User: The target is a bacterial DUF2249 domain-containing protein: MAFLDNRGLEPPEPMMRVLEALARLGPEEELEVLNDRRPLFLYPILEERGYVHETTENPDGTVRIRIRRRQG

The starting binder is a nanobody: QVKLQESGGGLVQPGGSLRLSCASSVPISTILVMGWYRQAPGKQRELVAGILNTGSTLYADSVKGRFTISRDDAKNTVFLQMNSLTTEDTAVYYCNAVELYGDGLDNYWGQGTQVTVSS

Where do they meet?

Advisor: The target's site spans helical residues M15, M16, L19, E20, L40, F41, P44, I45, E47, E48 and R49, plus loop residues P11, P12 and R37. Numbering runs sequentially along each chain, without an antibody scheme. All structures and binding outcomes here are computed, not measured.

User: The binder's CDR2 T54 rests against target E48, and its CDR3 V98 against target P12 and M15. Do T54->S and V98->M loosen its hold?

Advisor: No, the predicted hold is about the same, so neither swap is kept. S54 hydrogen-bonds to target E48 and M98 also reaches M16, but binder N96 and N107 lose target P12, possibly offsetting the gains.

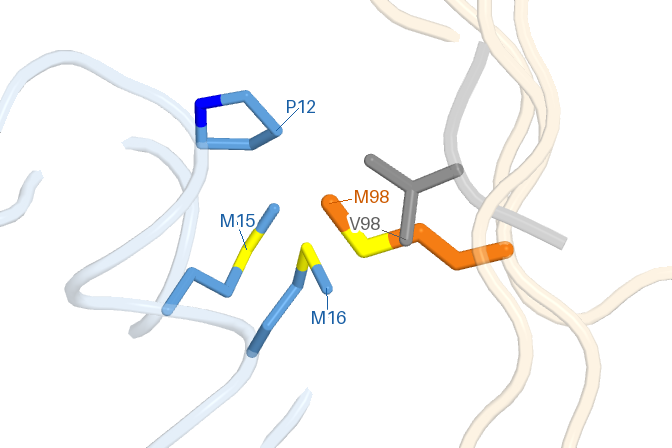
V98->M beside target P12, M15 and M16, with the old side chain gray, the new orange and target residues blue. Dashes in these pictures mark polar contacts in a single prediction; the text goes by what most predictions agree on, which may be fewer bonds.

User: CDR2 S56 has no lasting contact, and CDR3 L100 lies against target R49. Tell me if S56->R with L100->Y compromises binding.

Advisor: It doesn't; predicted binding strengthens, making this the best design so far. R56 meets target P44 and forms a salt bridge with E47, while Y100 adds a hydrogen bond to target R49. Either polar pairing could explain the gain.

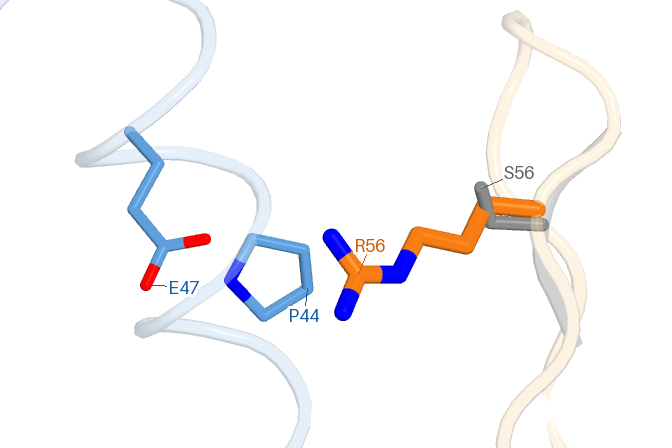
S56->R beside target P44 and E47.

User: True or false: T54->S alone, at the contact with target E48, would favor binding over the best design so far.

Advisor: True, as modelled, and it is kept. S54 hydrogen-bonds to target E48; losing threonine's methyl probably helps the hydroxyl face the carboxylate.

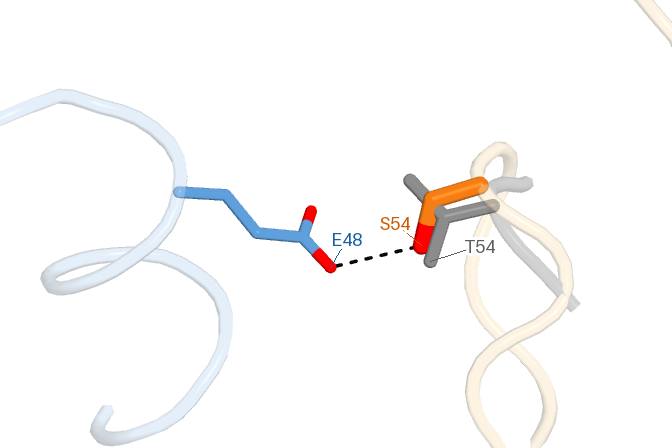
T54->S beside target E48.

User: CDR2 L58 touches target F41 and P44, while CDR3 D106 grazes target M16. Do L58->A and D106->T disrupt association?

Advisor: No, predicted association improves, and both carry forward. A58 retains only F41, and T106 stays marginal. Binder Q44 gains a hydrogen bond to target R37, and R56 reaches target E48, though Y100 and L105 lose some packing. Less bulk at 58 may let the binder settle differently, but neither swap is isolated.

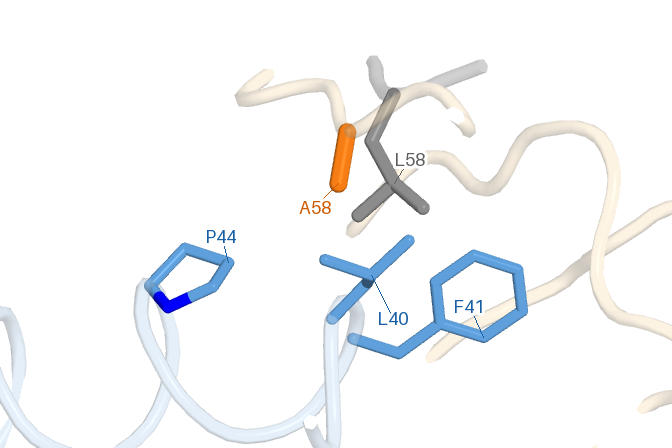
L58->A beside target L40, F41 and P44.

User: CDR3 G104 skims target E20. Does G104->I reduce the hold?

Advisor: No, the computed hold hardly changes, and G104 stays. Isoleucine also only skims E20, apparently adding little packing.

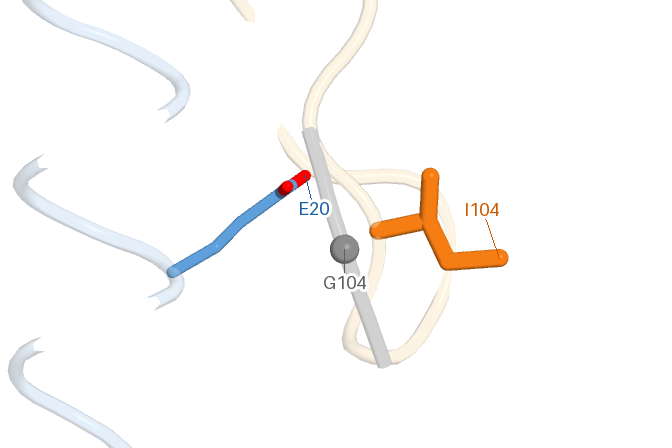
G104->I beside target E20.

User: Binder V98 now nestles against target P12, M15 and M16. Tell me if V98->L compromises binding.

Advisor: Yes, predicted binding weakens, so valine stays. L98 keeps both methionines, but it and binder N96 lose target P12. Leucine's shape may suit this patch less well.

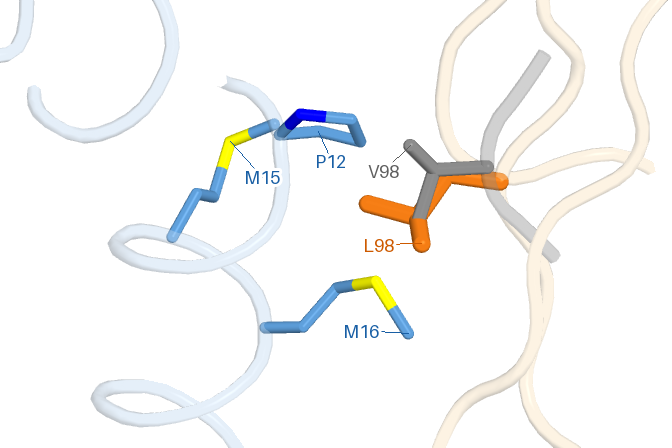
V98->L beside target P12, M15 and M16.

User: CDR2 G50 brushes target F41, and binder T106 brushes M16. True or false: G50->A with T106->G would favor binding.

Advisor: False; predicted binding is far worse, and both are dropped. A50 presses on F41, and the hydrogen bond to target R37 disappears. Crowding or a looser CDR3 could be responsible.

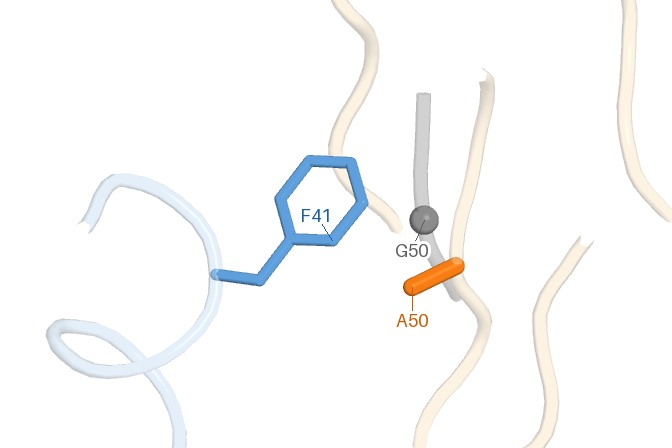
G50->A beside target F41.

User: In CDR3, E99 has no stable contact, and N107 lies against target P12 and M16. Do E99->F and N107->S disrupt association?

Advisor: No, modelled association is similar, and neither is kept. F99 finds no partner, while S107 preserves both contacts. Binder L105 loses its backbone hydrogen bond to target E20, among other losses with no evident cost.

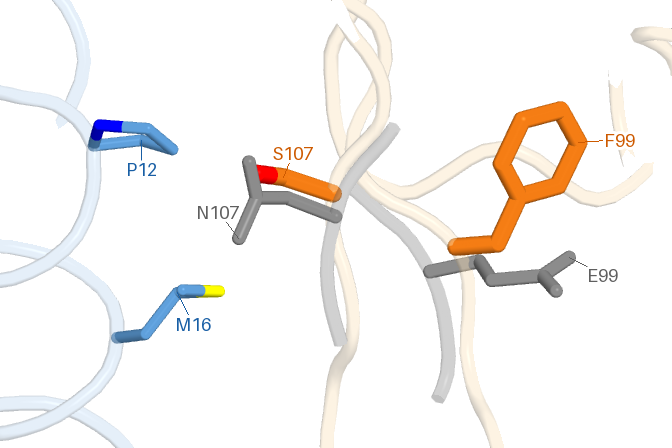
N107->S and E99->F with target P12 and M16.

User: Does N107->S alone, against that same target pair, reduce the hold?

Advisor: No, the expected hold is much the same, so N107 stays. Serine again touches both, suggesting the amide is dispensable.

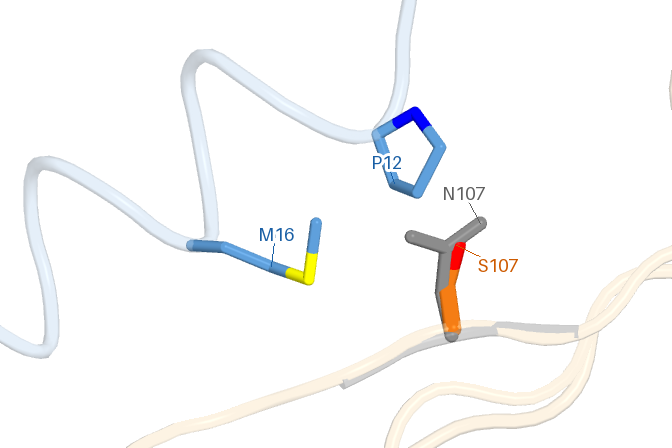
N107->S beside target P12 and M16.

User: CDR1 L32 leans on target I45, and binder T106 grazes M16. Tell me if L32->R with T106->N compromises binding.

Advisor: Yes, severely in the prediction, and both are discarded. No reliable binding arrangement emerges, so contacts cannot be read. Placing a charge against hydrophobic I45 is a plausible cause.

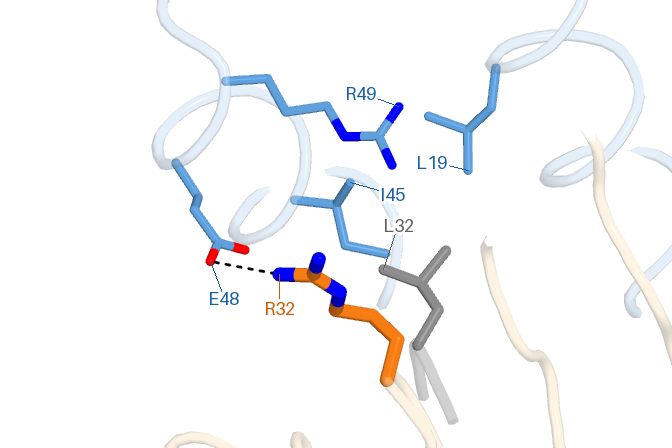
L32->R with target L19, I45, E48 and R49.

User: Binder A58 touches target F41, while CDR3 D103 has no regular partner. True or false: A58->N with D103->G would favor binding.

Advisor: False; the pair is predicted to disfavor it and is dropped. N58 trades F41 for a hydrogen bond to target L40's backbone, and G103 remains unengaged. Lost nonpolar contact or added loop flexibility may outweigh that bond.

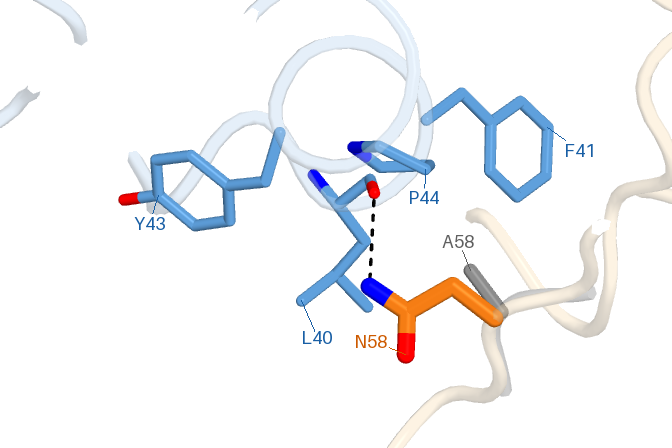
A58->N beside target L40, F41, Y43 and P44.

User: CDR1 G35 lightly touches target F41, as CDR2 Y59 does target L40. Do G35->N and Y59->F disrupt association?

Advisor: Yes, predicted association falls sharply, so neither stays. F59 remains peripheral, while N35 presses on F41. Binder Y37 loses its contact with that ring, and Q44 its bond to target R37, suggesting crowding.

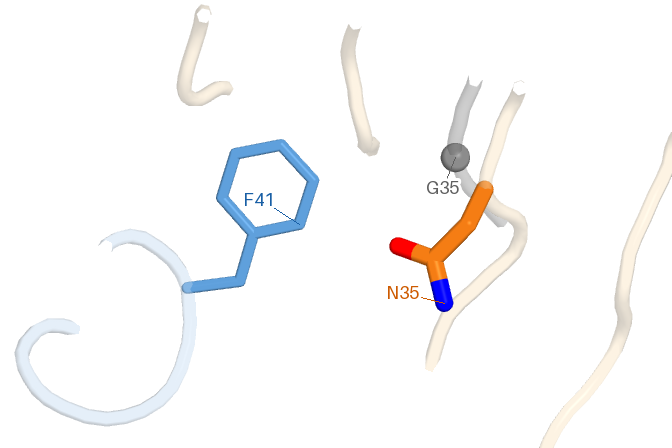
G35->N beside target F41.

User: Binder R56 touches target P44 and E48 and pairs with E47. Does R56->K, with G35->N near target F41, reduce the hold?

Advisor: Yes, the computed hold is far weaker, and both are dropped. K56 keeps only P44, N35 grazes target M15 and F41, and binder Y37 again loses F41. The missing salt bridge and disturbed packing may both contribute.

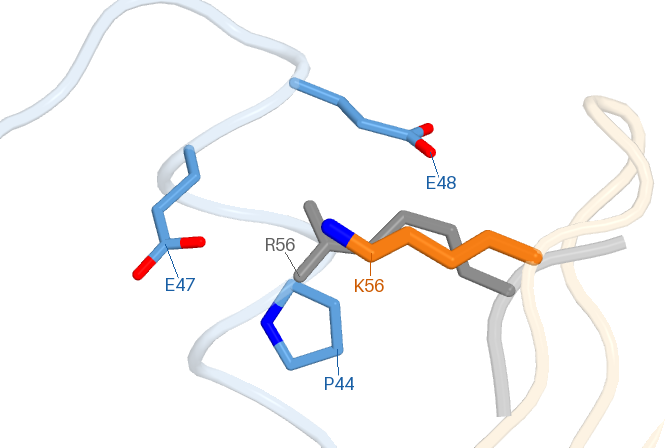
R56->K beside target P44, E47 and E48.

User: Tell me if G50->R, at the edge of target F41, and R56->K, at the bridge to target E47, together compromise binding.

Advisor: Yes, predicted binding suffers greatly, and neither is kept. The binder has no dependable placement; arginine may simply not fit beside F41.

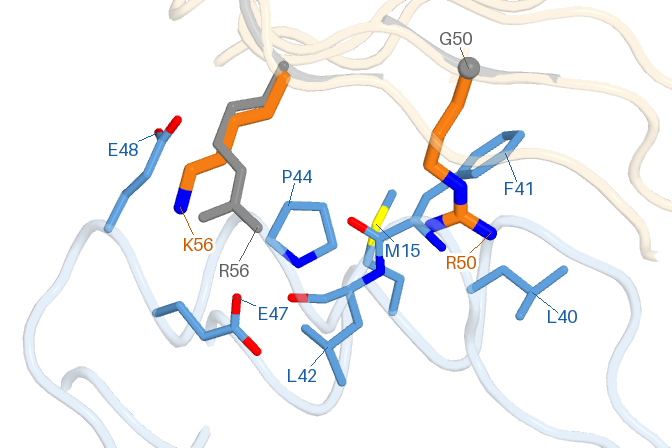
R56->K and G50->R laid onto the earlier design's pose, with target residues including F41, P44, E47 and E48.

User: True or false: R56->H alone, replacing the partner of target P44, E47 and E48, would favor binding.

Advisor: False; it is expected to disfavor binding, so arginine stays. H56 only brushes P44 and E48. Shorter and mostly uncharged, it loses the salt bridge, which probably matters.

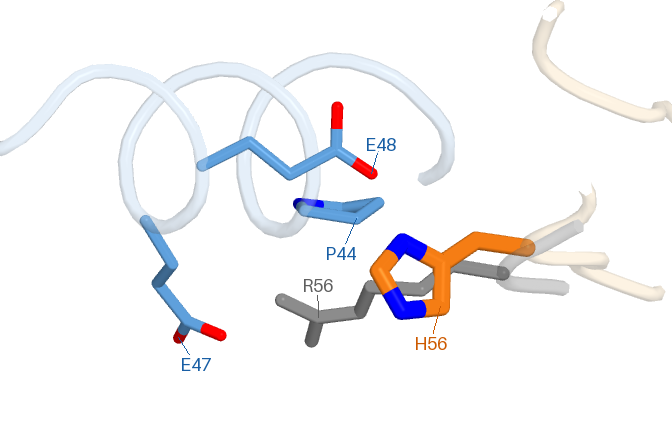
R56->H beside target P44, E47 and E48.

User: Binder S54 hydrogen-bonds to target E48, and V98 covers target P12, M15 and M16. Do S54->R and V98->T disrupt association?

Advisor: Yes, modelled association weakens, and both are dropped. R54 touches E48 without the hydrogen bond, and the more polar T98 loses P12. Either loss could explain it.

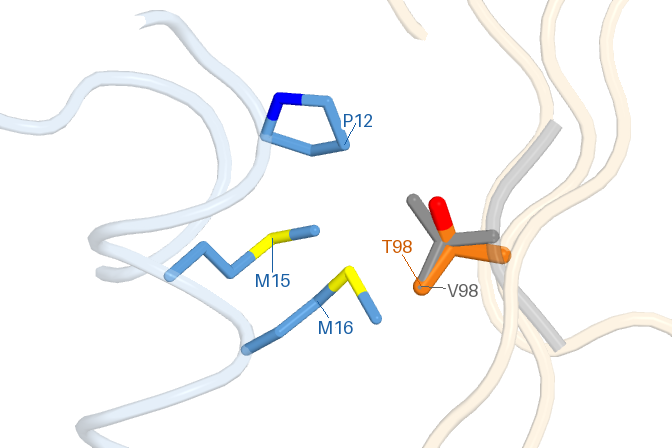
V98->T beside target P12, M15 and M16.

User: Binder L32 meets target I45, and R56 bridges to target E47. Do L32->V and R56->I reduce the hold?

Advisor: Yes, the predicted hold is reduced, so neither stays. V32 merely grazes target R49, and I56 target P44 and E48. Shorter reach and lost charge are likely causes.

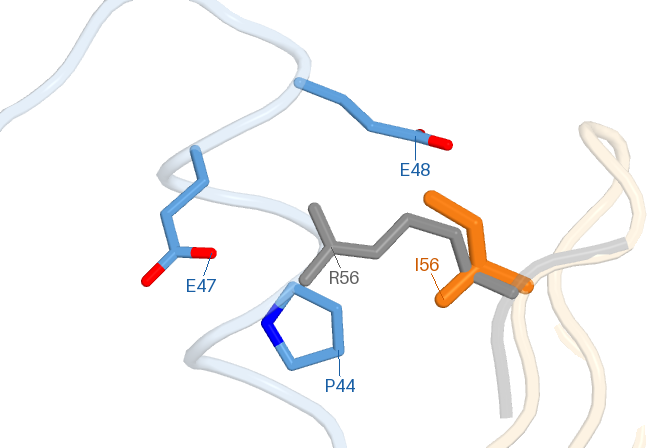
R56->I beside target P44, E47 and E48.

User: Binder G50 and G104 skim target F41 and E20, respectively. Tell me if G50->I with G104->S compromises binding.

Advisor: Yes, computed binding is weaker, and the best design so far stands. S104 stays marginal, while I50 contacts F41. Binder L32, Y37 and Q44 lose target I45, F41 and R37, respectively, suggesting added bulk shifts the interface.

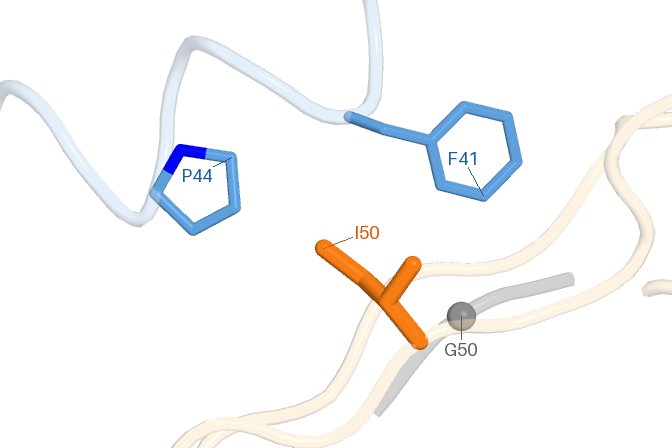
G50->I beside target F41 and P44.

User: Which design is best overall?

Advisor: The one carrying T54->S, S56->R, L58->A, L100->Y and D106->T has a confidently modelled interface and is predicted to bind far better than the start: QVKLQESGGGLVQPGGSLRLSCASSVPISTILVMGWYRQAPGKQRELVAGILNSGRTAYADSVKGRFTISRDDAKNTVFLQMNSLTTEDTAVYYCNAVEYYGDGLTNYWGQGTQVTVSS

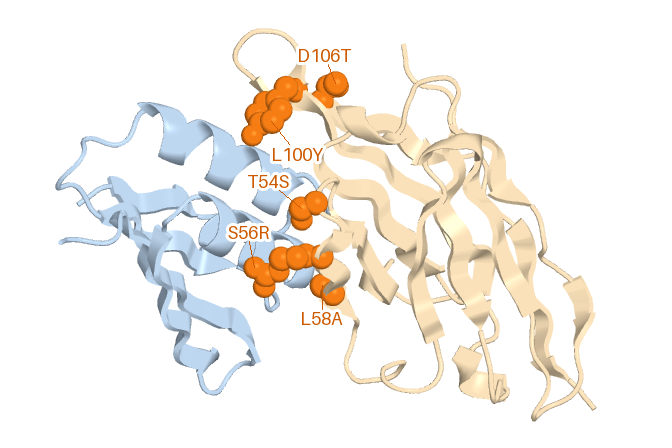
The final complex, with the target pale blue, the binder pale orange and side chains that differ from the start as orange spheres.

User: What does this target want from a binder?

Advisor: The predictions favor a snug nonpolar center with polar partners around it. Binder L32 and L52 cover target I45; V33, Y37, L47 and a small A58 surround target F41; and a compact V98 fits target P12, M15 and M16, with binder L105 against M16 and L19.

Around that center, they favor serine at binder 54 for target E48 and arginine at 56 for target E47, both supported by single swaps. Y100 hydrogen-bonds to target R49, although its benefit, like those of A58 and T106, is never isolated. Binder positions 99, 104 and 107 tolerate some change without gain.

The predictions argue against enlarging binder G35 or G50 beside target F41, or charging or shortening binder L32, though that evidence comes from paired swaps. They also disfavor leucine at 98 and giving up the R56 salt bridge.